The target is a DUF124 domain-containing protein from Reyranella sp.: MQYLGALRGEGTLVGSDGQSFGHVDYDIDGFVSHTKEVVGSGELQMPPEALDLAFGRTDLVLQTEGGLSLALRFSGKRLANGSGAAHVDITAGLPPRQKWRRR

The starting binder is a nanobody, numbered sequentially along its chain: QVQLQESGGGSVQAGGSLKLSCAASGRTSSIYSIGWFRQAPGQDREFVATITWGGDTYYADSVKGRFTISRDNAKNTGYLQMNSLKPEDTAVYYCAANEGFAVGSLLRYHYWGQGTQVTVSS

Structure prediction before any mutation:
């Protein structure tokens, strides 16, 4: 797959019911899939208690301070019990291919 | 902890090939992503390729179609086959590894080798 770059920053994780899971740090790699779609995967860091409540939900959106709304889902095990870090796949809201900057 | 050692660097004429190796030792069962980065004099370190434990591969646009990343999980070793080399590929090549998913974000790679020089003459 072709690597596009990384999106890194802060935001708020919310559910479709309006529930907030609070502050999140994110680091997302973006790349072009074999079907030529822009897709992304990466890591969230958030309070462990909030992650306990959010983990496994399929209706989550990361609202970034930069103004993106990234639909996402958790796609692995938590790194450790009580950890605030988890792996995610981005399902919608990524910038188009031409807007990525390498860092 | 994990230690990484690169090998296979050297000098080659343009159009030639080299194969780099990255041998991992220590807690190697924790390695999910193995990546290659490179740095030419006066330039920032740039992404080349990454392979995940599951075999997914990612390439910088500048090397796609010429370079192939692979890994041998039994030997805890990653490889970078570099074909159709150009003078612009001249750099120090660094192996990197992480316990989780990582592609081109330098900050997510926790383990780094010392680098191996690749020189491509026209």
């Amino acid at each position: 797959m072709q690597y596009l770059g990384a999106l890194r920053g802060e935001g708020t994780l919310v559910g479709s019911d309006g529930q907030s899971f609070g502050h999140v740090d994110y680091d997302i790699d973006g790349f072009v899939s074999h079907t030529k779609e822009v897709v992304g995967s990466g890591e969230l860091q958030m309070p462990p208690e909030a992650l306990d409540l959010a983990f496994g939900r399929t209706d989550l959106v990361l609202q970034t301070e930069g103004g993106l709304s990234l639909a996402l889902r958790f796609s692995g095990k938590r790194l450790a019990n009580g950890s605030g870090a988890a792996h995610v796949d981005i399902t919608a809201g990524l910038p188009p291919r031409q807007k990525w900057r390498r860092r | 902890q994990v230690q990484l050692q690169e090998s296979g660097g050297g000098s080659v004429q343009a159009g030639g090939s080299l194969k780099l190796s990255c041998a991992a030792s220590g807690r190697t069962s924790s390695i999910y992503s193995i990546g290659w980065f490179r740095q030419a004099p006066g330039q920032d370190r740039e992404f080349v390729a990454t392979i995940t434990w599951g075999g997914d591969t990612y390439y910088a646009d500048s090397v796609k179609g010429r370079f192939t990343i692979s890994r041998d999980n039994a030997k805890n070793t990653g490889y970078l086959q570099m074909n159709s080399l150009k003078p612009e590929d001249t750099a120090v090549y660094y192996c990197a590894a992480n316990e989780g998913f990582a592609v081109g974000s330098l900050l997510r790679y926790h383990y780094w080798g010392q680098g191996t020089q690749v020189t491509v003459s026209s």

All structures and binding effects here are computed rather than measured, and they may be mistaken.

We begin with Gly104→Ser in the binder's CDR3 loop, where the glycine only grazes the target's Tyr3 and Asp29. The model says this replacement greatly weakens the interface, so the starting design remains the running best. No reliable bound arrangement emerges. Perhaps the loop has no room for a side chain here, or needs a backbone shape that favors glycine.

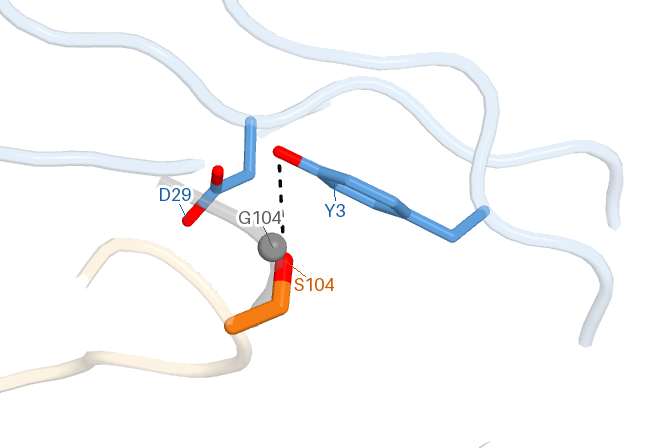
Gly104→Ser beside target Tyr3 and Asp29, with the old side chain gray, the new one orange and target residues blue. These views use one predicted model apiece and draw its polar contacts as dashes; the description keeps to bonds found in a majority of the models.

Next comes Ile34→Met + Thr57→Met. Ile34, in CDR1, has no lasting contact with the target, while Thr57, in CDR2, forms a backbone-to-backbone hydrogen bond with target Met1. Predicted affinity stands above that of the running best, and both replacements are carried forward. Met34 still makes no steady contact and Met57 keeps the same bond, so the contacts don't explain the gain, and we can't credit either replacement alone.

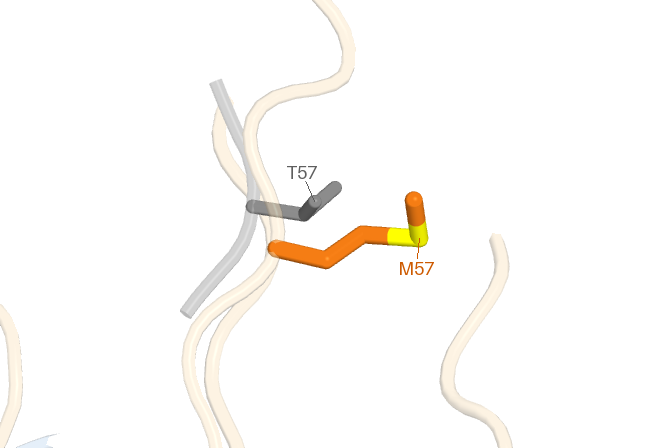
Thr57→Met, with no target residue near enough to draw.

Now take Ser105→Gly in CDR3. The serine hydrogen-bonds to target Asp27 and, through its backbone, to target Tyr3 and Asp29. If we apply this replacement, binding is expected to drop sharply, so serine stays. The model cannot place the variant with confidence. Losing the hydroxyl probably costs the bond to Asp27, and glycine may also loosen the loop.

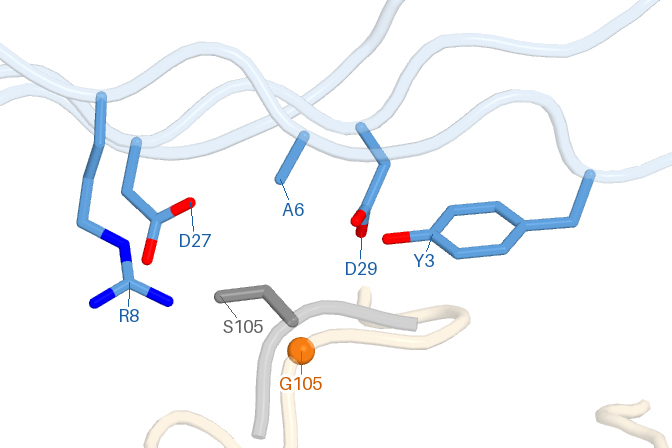
Ser105→Gly with target Tyr3, Asp27 and Asp29.

Gly104→Arg puts a long, charged side chain on a residue whose backbone, in the running best, hydrogen-bonds to target Asp29. According to the model, the interface becomes much weaker, and we keep glycine. There is no dependable structure to inspect. Arginine might seem a natural partner for aspartate, but small serine loses too, which suggests a constraint of space or backbone shape.

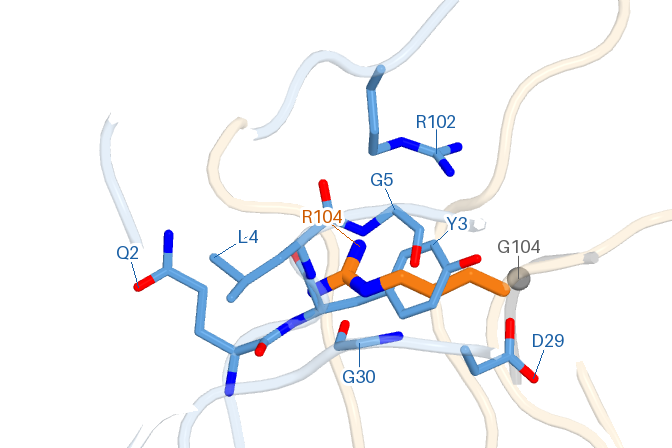
Gly104→Arg laid onto the earlier design's pose, near target Tyr3 and Asp29.

Consider Tyr58→Leu + Arg108→Tyr. The binder's Tyr58, in CDR2, rests against target Met1 and Phe31; its Arg108, in CDR3, lies against target Asp27 and forms salt bridges with it and Asp29. Computed affinity falls far below that of the running best, and neither replacement is kept. The binding geometry becomes uncertain. One position loses an aromatic ring and the other a positive charge, and either could be responsible.

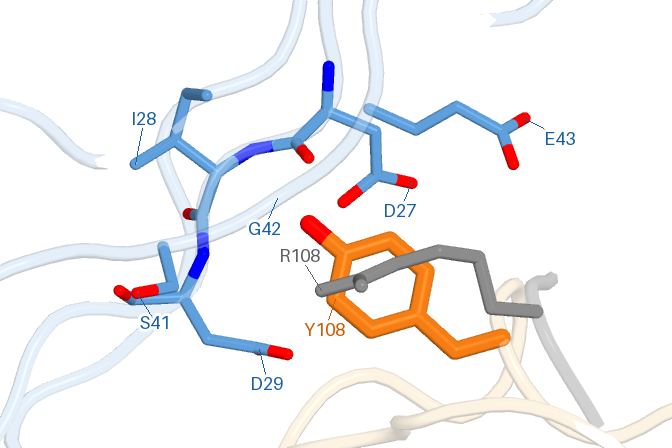
Arg108→Tyr overlaid on the earlier pose, with target Asp27, Asp29 and Glu43.

With Ser105→Val, we revisit the serine that bonds to target Tyr3, Asp27 and Asp29. Make this replacement, and predicted binding goes steeply down, leaving the running best unchanged. No convincing complex appears. Valine adds bulk where glycine removes it, yet both lack a hydroxyl, so the likeliest shared problem is the missing hydrogen bond to Asp27.

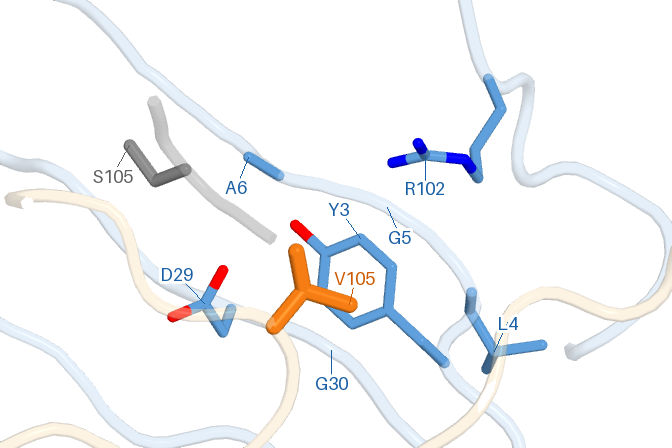
Ser105→Val superimposed on the earlier pose, near target Tyr3, Ala6 and Asp29.

Met57→Thr + His110→Lys restores the original residue at the backbone link to target Met1 and changes a CDR3 histidine that has no regular partner on the target. The model reports a far weaker interface, so both are set aside. It offers no trustworthy new contacts. The reversal may undo the earlier gain, or lysine may disturb CDR3; this variant can't separate the two.

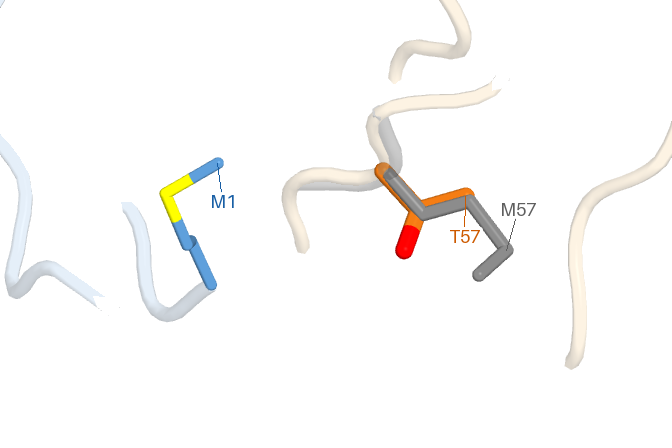
Met57→Thr laid onto the earlier pose, beside target Met1.

In CDR2, Asp56→Gly + Tyr58→Trp changes two residues that lean on target Met1, the tyrosine also touching target Phe31. Modelled affinity ends up far beneath that of the running best, and the pair is dropped. The binder's placement is unresolved. Glycine removes a packing side chain, while tryptophan may be too large for the tyrosine's space, and either or both could matter.

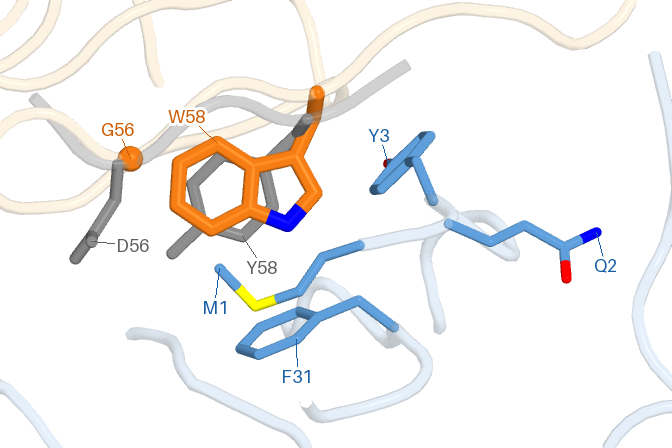
Asp56→Gly + Tyr58→Trp with target Met1 and Phe31.

Then we have Met57→Thr + Leu107→Arg. The methionine shares its backbone bond with target Met1, and the CDR3 leucine lies against target Arg8. With both applied, binding is predicted to fall a long way, so neither is retained. No clear docking results. Placing arginine beside arginine could cause repulsion, but both variants that restore the binder's Thr57 lose, so we can't pin this on position 107.

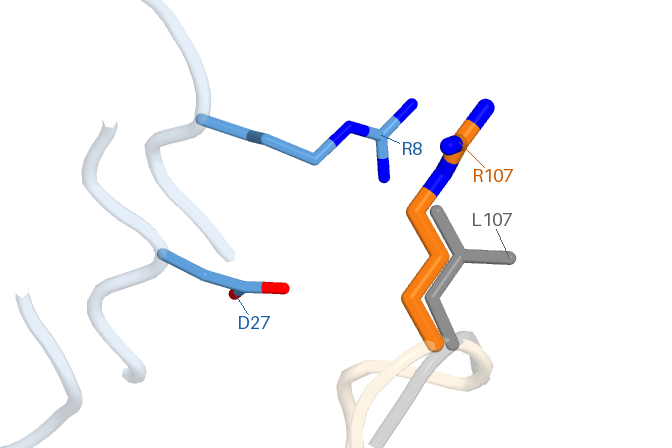
Leu107→Arg with target Arg8 and Asp27.

Trp53→Ser trades a large CDR2 aromatic, which has no persistent target contact, for a small polar residue. The model says this strengthens the interface, and the variant becomes the running best. Serine makes no steady contact either, so the contacts offer no explanation. An indirect effect on how the loops settle is possible.

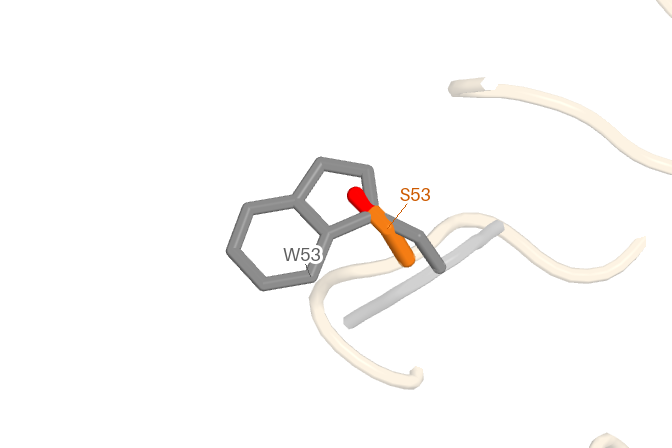
Trp53→Ser, with no target residue close enough to show.

Back in CDR3, we try Phe101→His + Val103→Asn. The phenylalanine nestles against target Phe31, Ser41 and His87; the valine touches target Tyr3 and Asp29, with a backbone hydrogen bond to the latter. Expected affinity stands far below that of the running best, so both original residues stay. The model finds no firm arrangement. Both replacements make hydrophobic side chains more polar, plausibly spoiling the packing, though their separate effects are unknown.

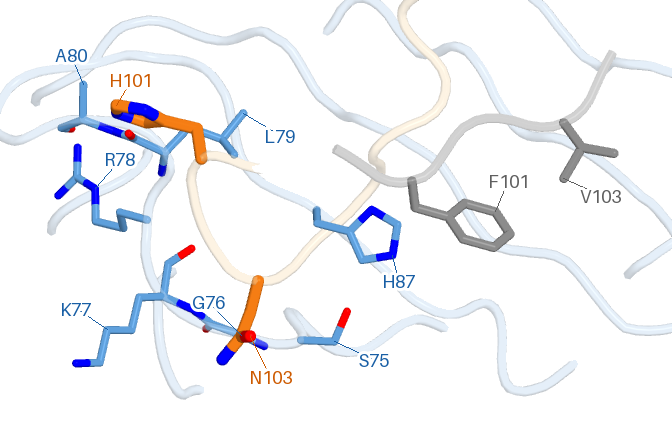
Phe101→His + Val103→Asn overlaid on the earlier pose, with target His87 and the stretch from Ser75 to Ala80.

Asp56→Tyr + Gly104→Ser alters the aspartate resting on target Met1 and the glycine bonded to target Asp29. If the binder takes both, computed binding goes down heavily, and the running best holds. We get no reliable view of the complex. Gly104→Ser alone causes a large loss in the starting design and may suffice here, so we learn little about tyrosine at 56.

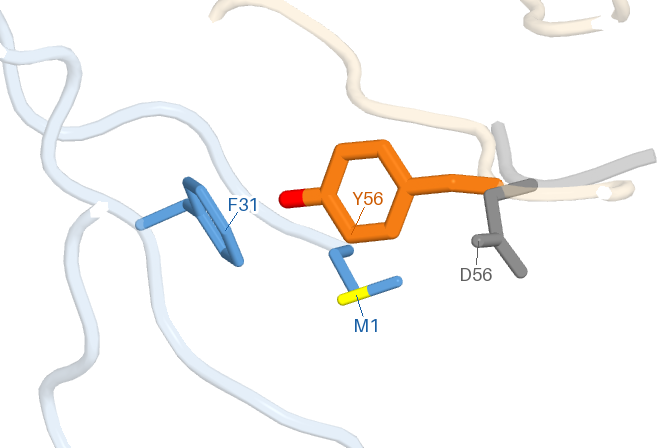
Asp56→Tyr superimposed on the earlier pose, beside target Met1 and Phe31.

Here is Arg108→Tyr by itself, replacing the salt-bridge partner of target Asp27 and Asp29. In the model, it severely weakens the interface, so arginine is retained. Although the new contacts can't be established, we now see that this replacement is harmful without Tyr58→Leu. The likely reason is that a neutral ring can't supply the charge this acidic patch favors.

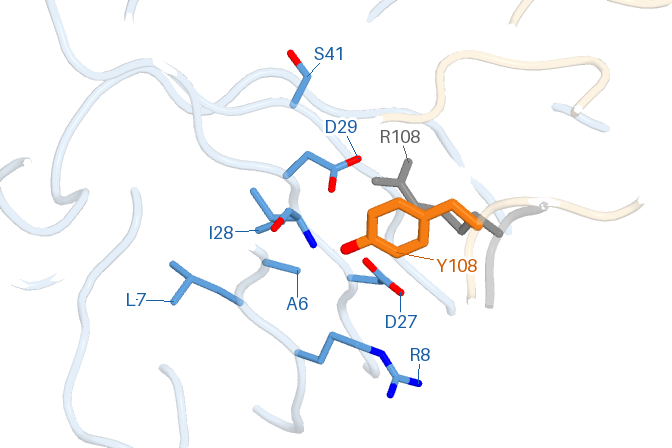
Arg108→Tyr laid onto the earlier pose, near target Arg8, Asp27 and Asp29.

Gly100→Arg adds a positive side chain at a CDR3 position with no stable target contact. Predicted affinity comes out above that of the running best, and the replacement is carried forward. The new arginine forms a salt bridge with target Glu43, which probably accounts for the gain. In this design the binder's Arg108 also bridges to Glu43 instead of the target's aspartates, while still touching Asp27.

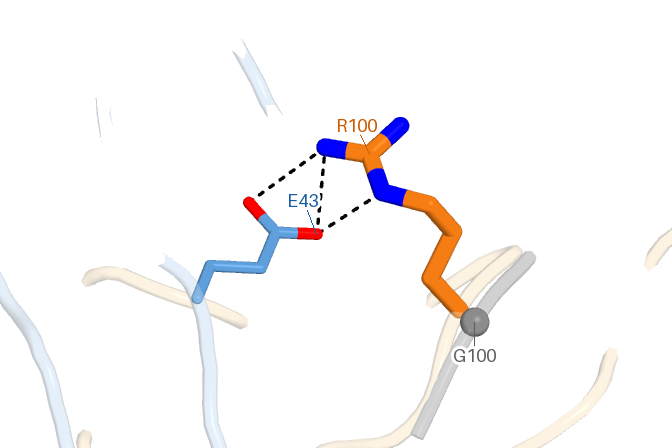
Gly100→Arg with target Glu43.

Tyr58→Thr puts a short, branched side chain in place of the ring lying against target Met1 and Phe31. Apply it, and binding is expected to plunge, so tyrosine stays. The bound position is left in doubt. Threonine offers a hydroxyl too, but probably can't cover the same nonpolar surface.

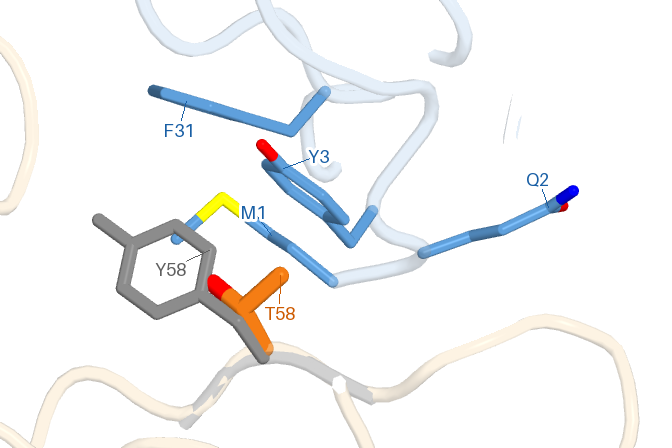
Tyr58→Thr overlaid on the earlier pose, with target Met1 and Phe31.

Tyr58→Gln offers a longer, flexible polar side chain to the tyrosine's partners, target Met1 and Phe31. The model predicts a much weaker interface, and the running best is unchanged. No well-defined complex results. Threonine and glutamine each lose on their own, suggesting that tyrosine's flat ring matters here.

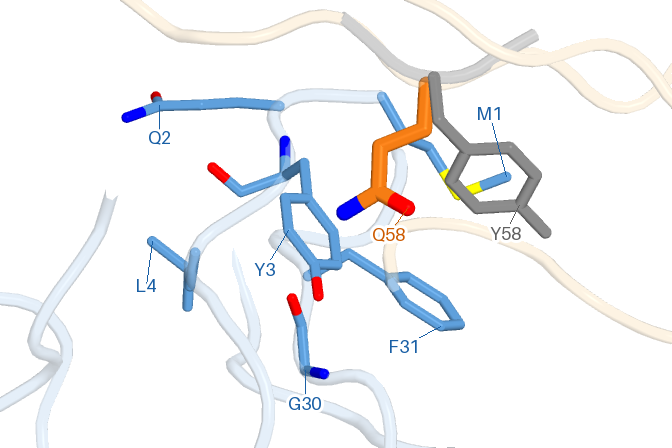
Tyr58→Gln superimposed on the earlier pose, with target Met1, Tyr3 and Phe31.

The best design overall carries Ile34→Met + Trp53→Ser + Thr57→Met + Gly100→Arg. It is predicted to bind far better than the start, and its interface is modelled with confidence.

Its sequence is: QVQLQESGGGSVQAGGSLKLSCAASGRTSSIYSMGWFRQAPGQDREFVATITSGGDMYYADSVKGRFTISRDNAKNTGYLQMNSLKPEDTAVYYCAANERFAVGSLLRYHYWGQGTQVTVSS

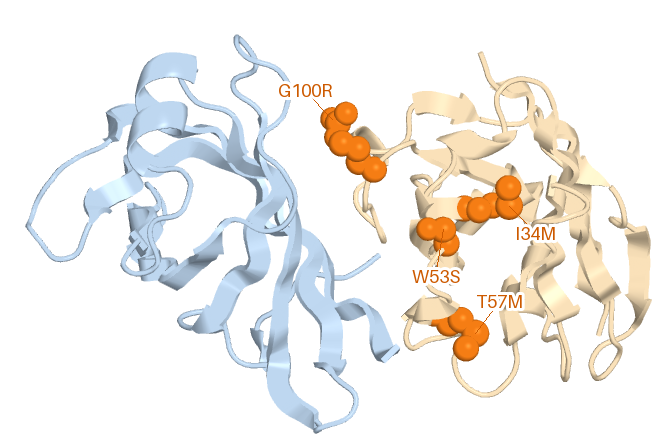
The final complex, with the target pale blue, the binder pale orange and side chains that differ from the start as orange spheres.

So what does this target want? The predictions favor a binder that pairs its backbone, at positions 57 and 59, with the target's first strand. Around that pairing, the binder's Asp56 touches target Met1, its Tyr58 covers target Met1 and Phe31, and its framework residues Phe47 and Asp61 meet target Tyr3 and Gln2, respectively.

In CDR3, they favor arginines at 100 and 108 facing the target's acidic residues, glycine at 104, and serine's hydroxyl at 105 for target Asp27. Hydrophobic side chains at 101, 103 and 107 also look worth keeping, though that evidence comes only from paired replacements. Methionines at 34 and 57, taken together, and serine at 53 help for reasons the contacts don't reveal.

What the predictions advise against is adding a side chain at binder position 104, removing the hydroxyl at 105, giving up the charge at 108, or trading the tyrosine at 58 for a smaller polar residue.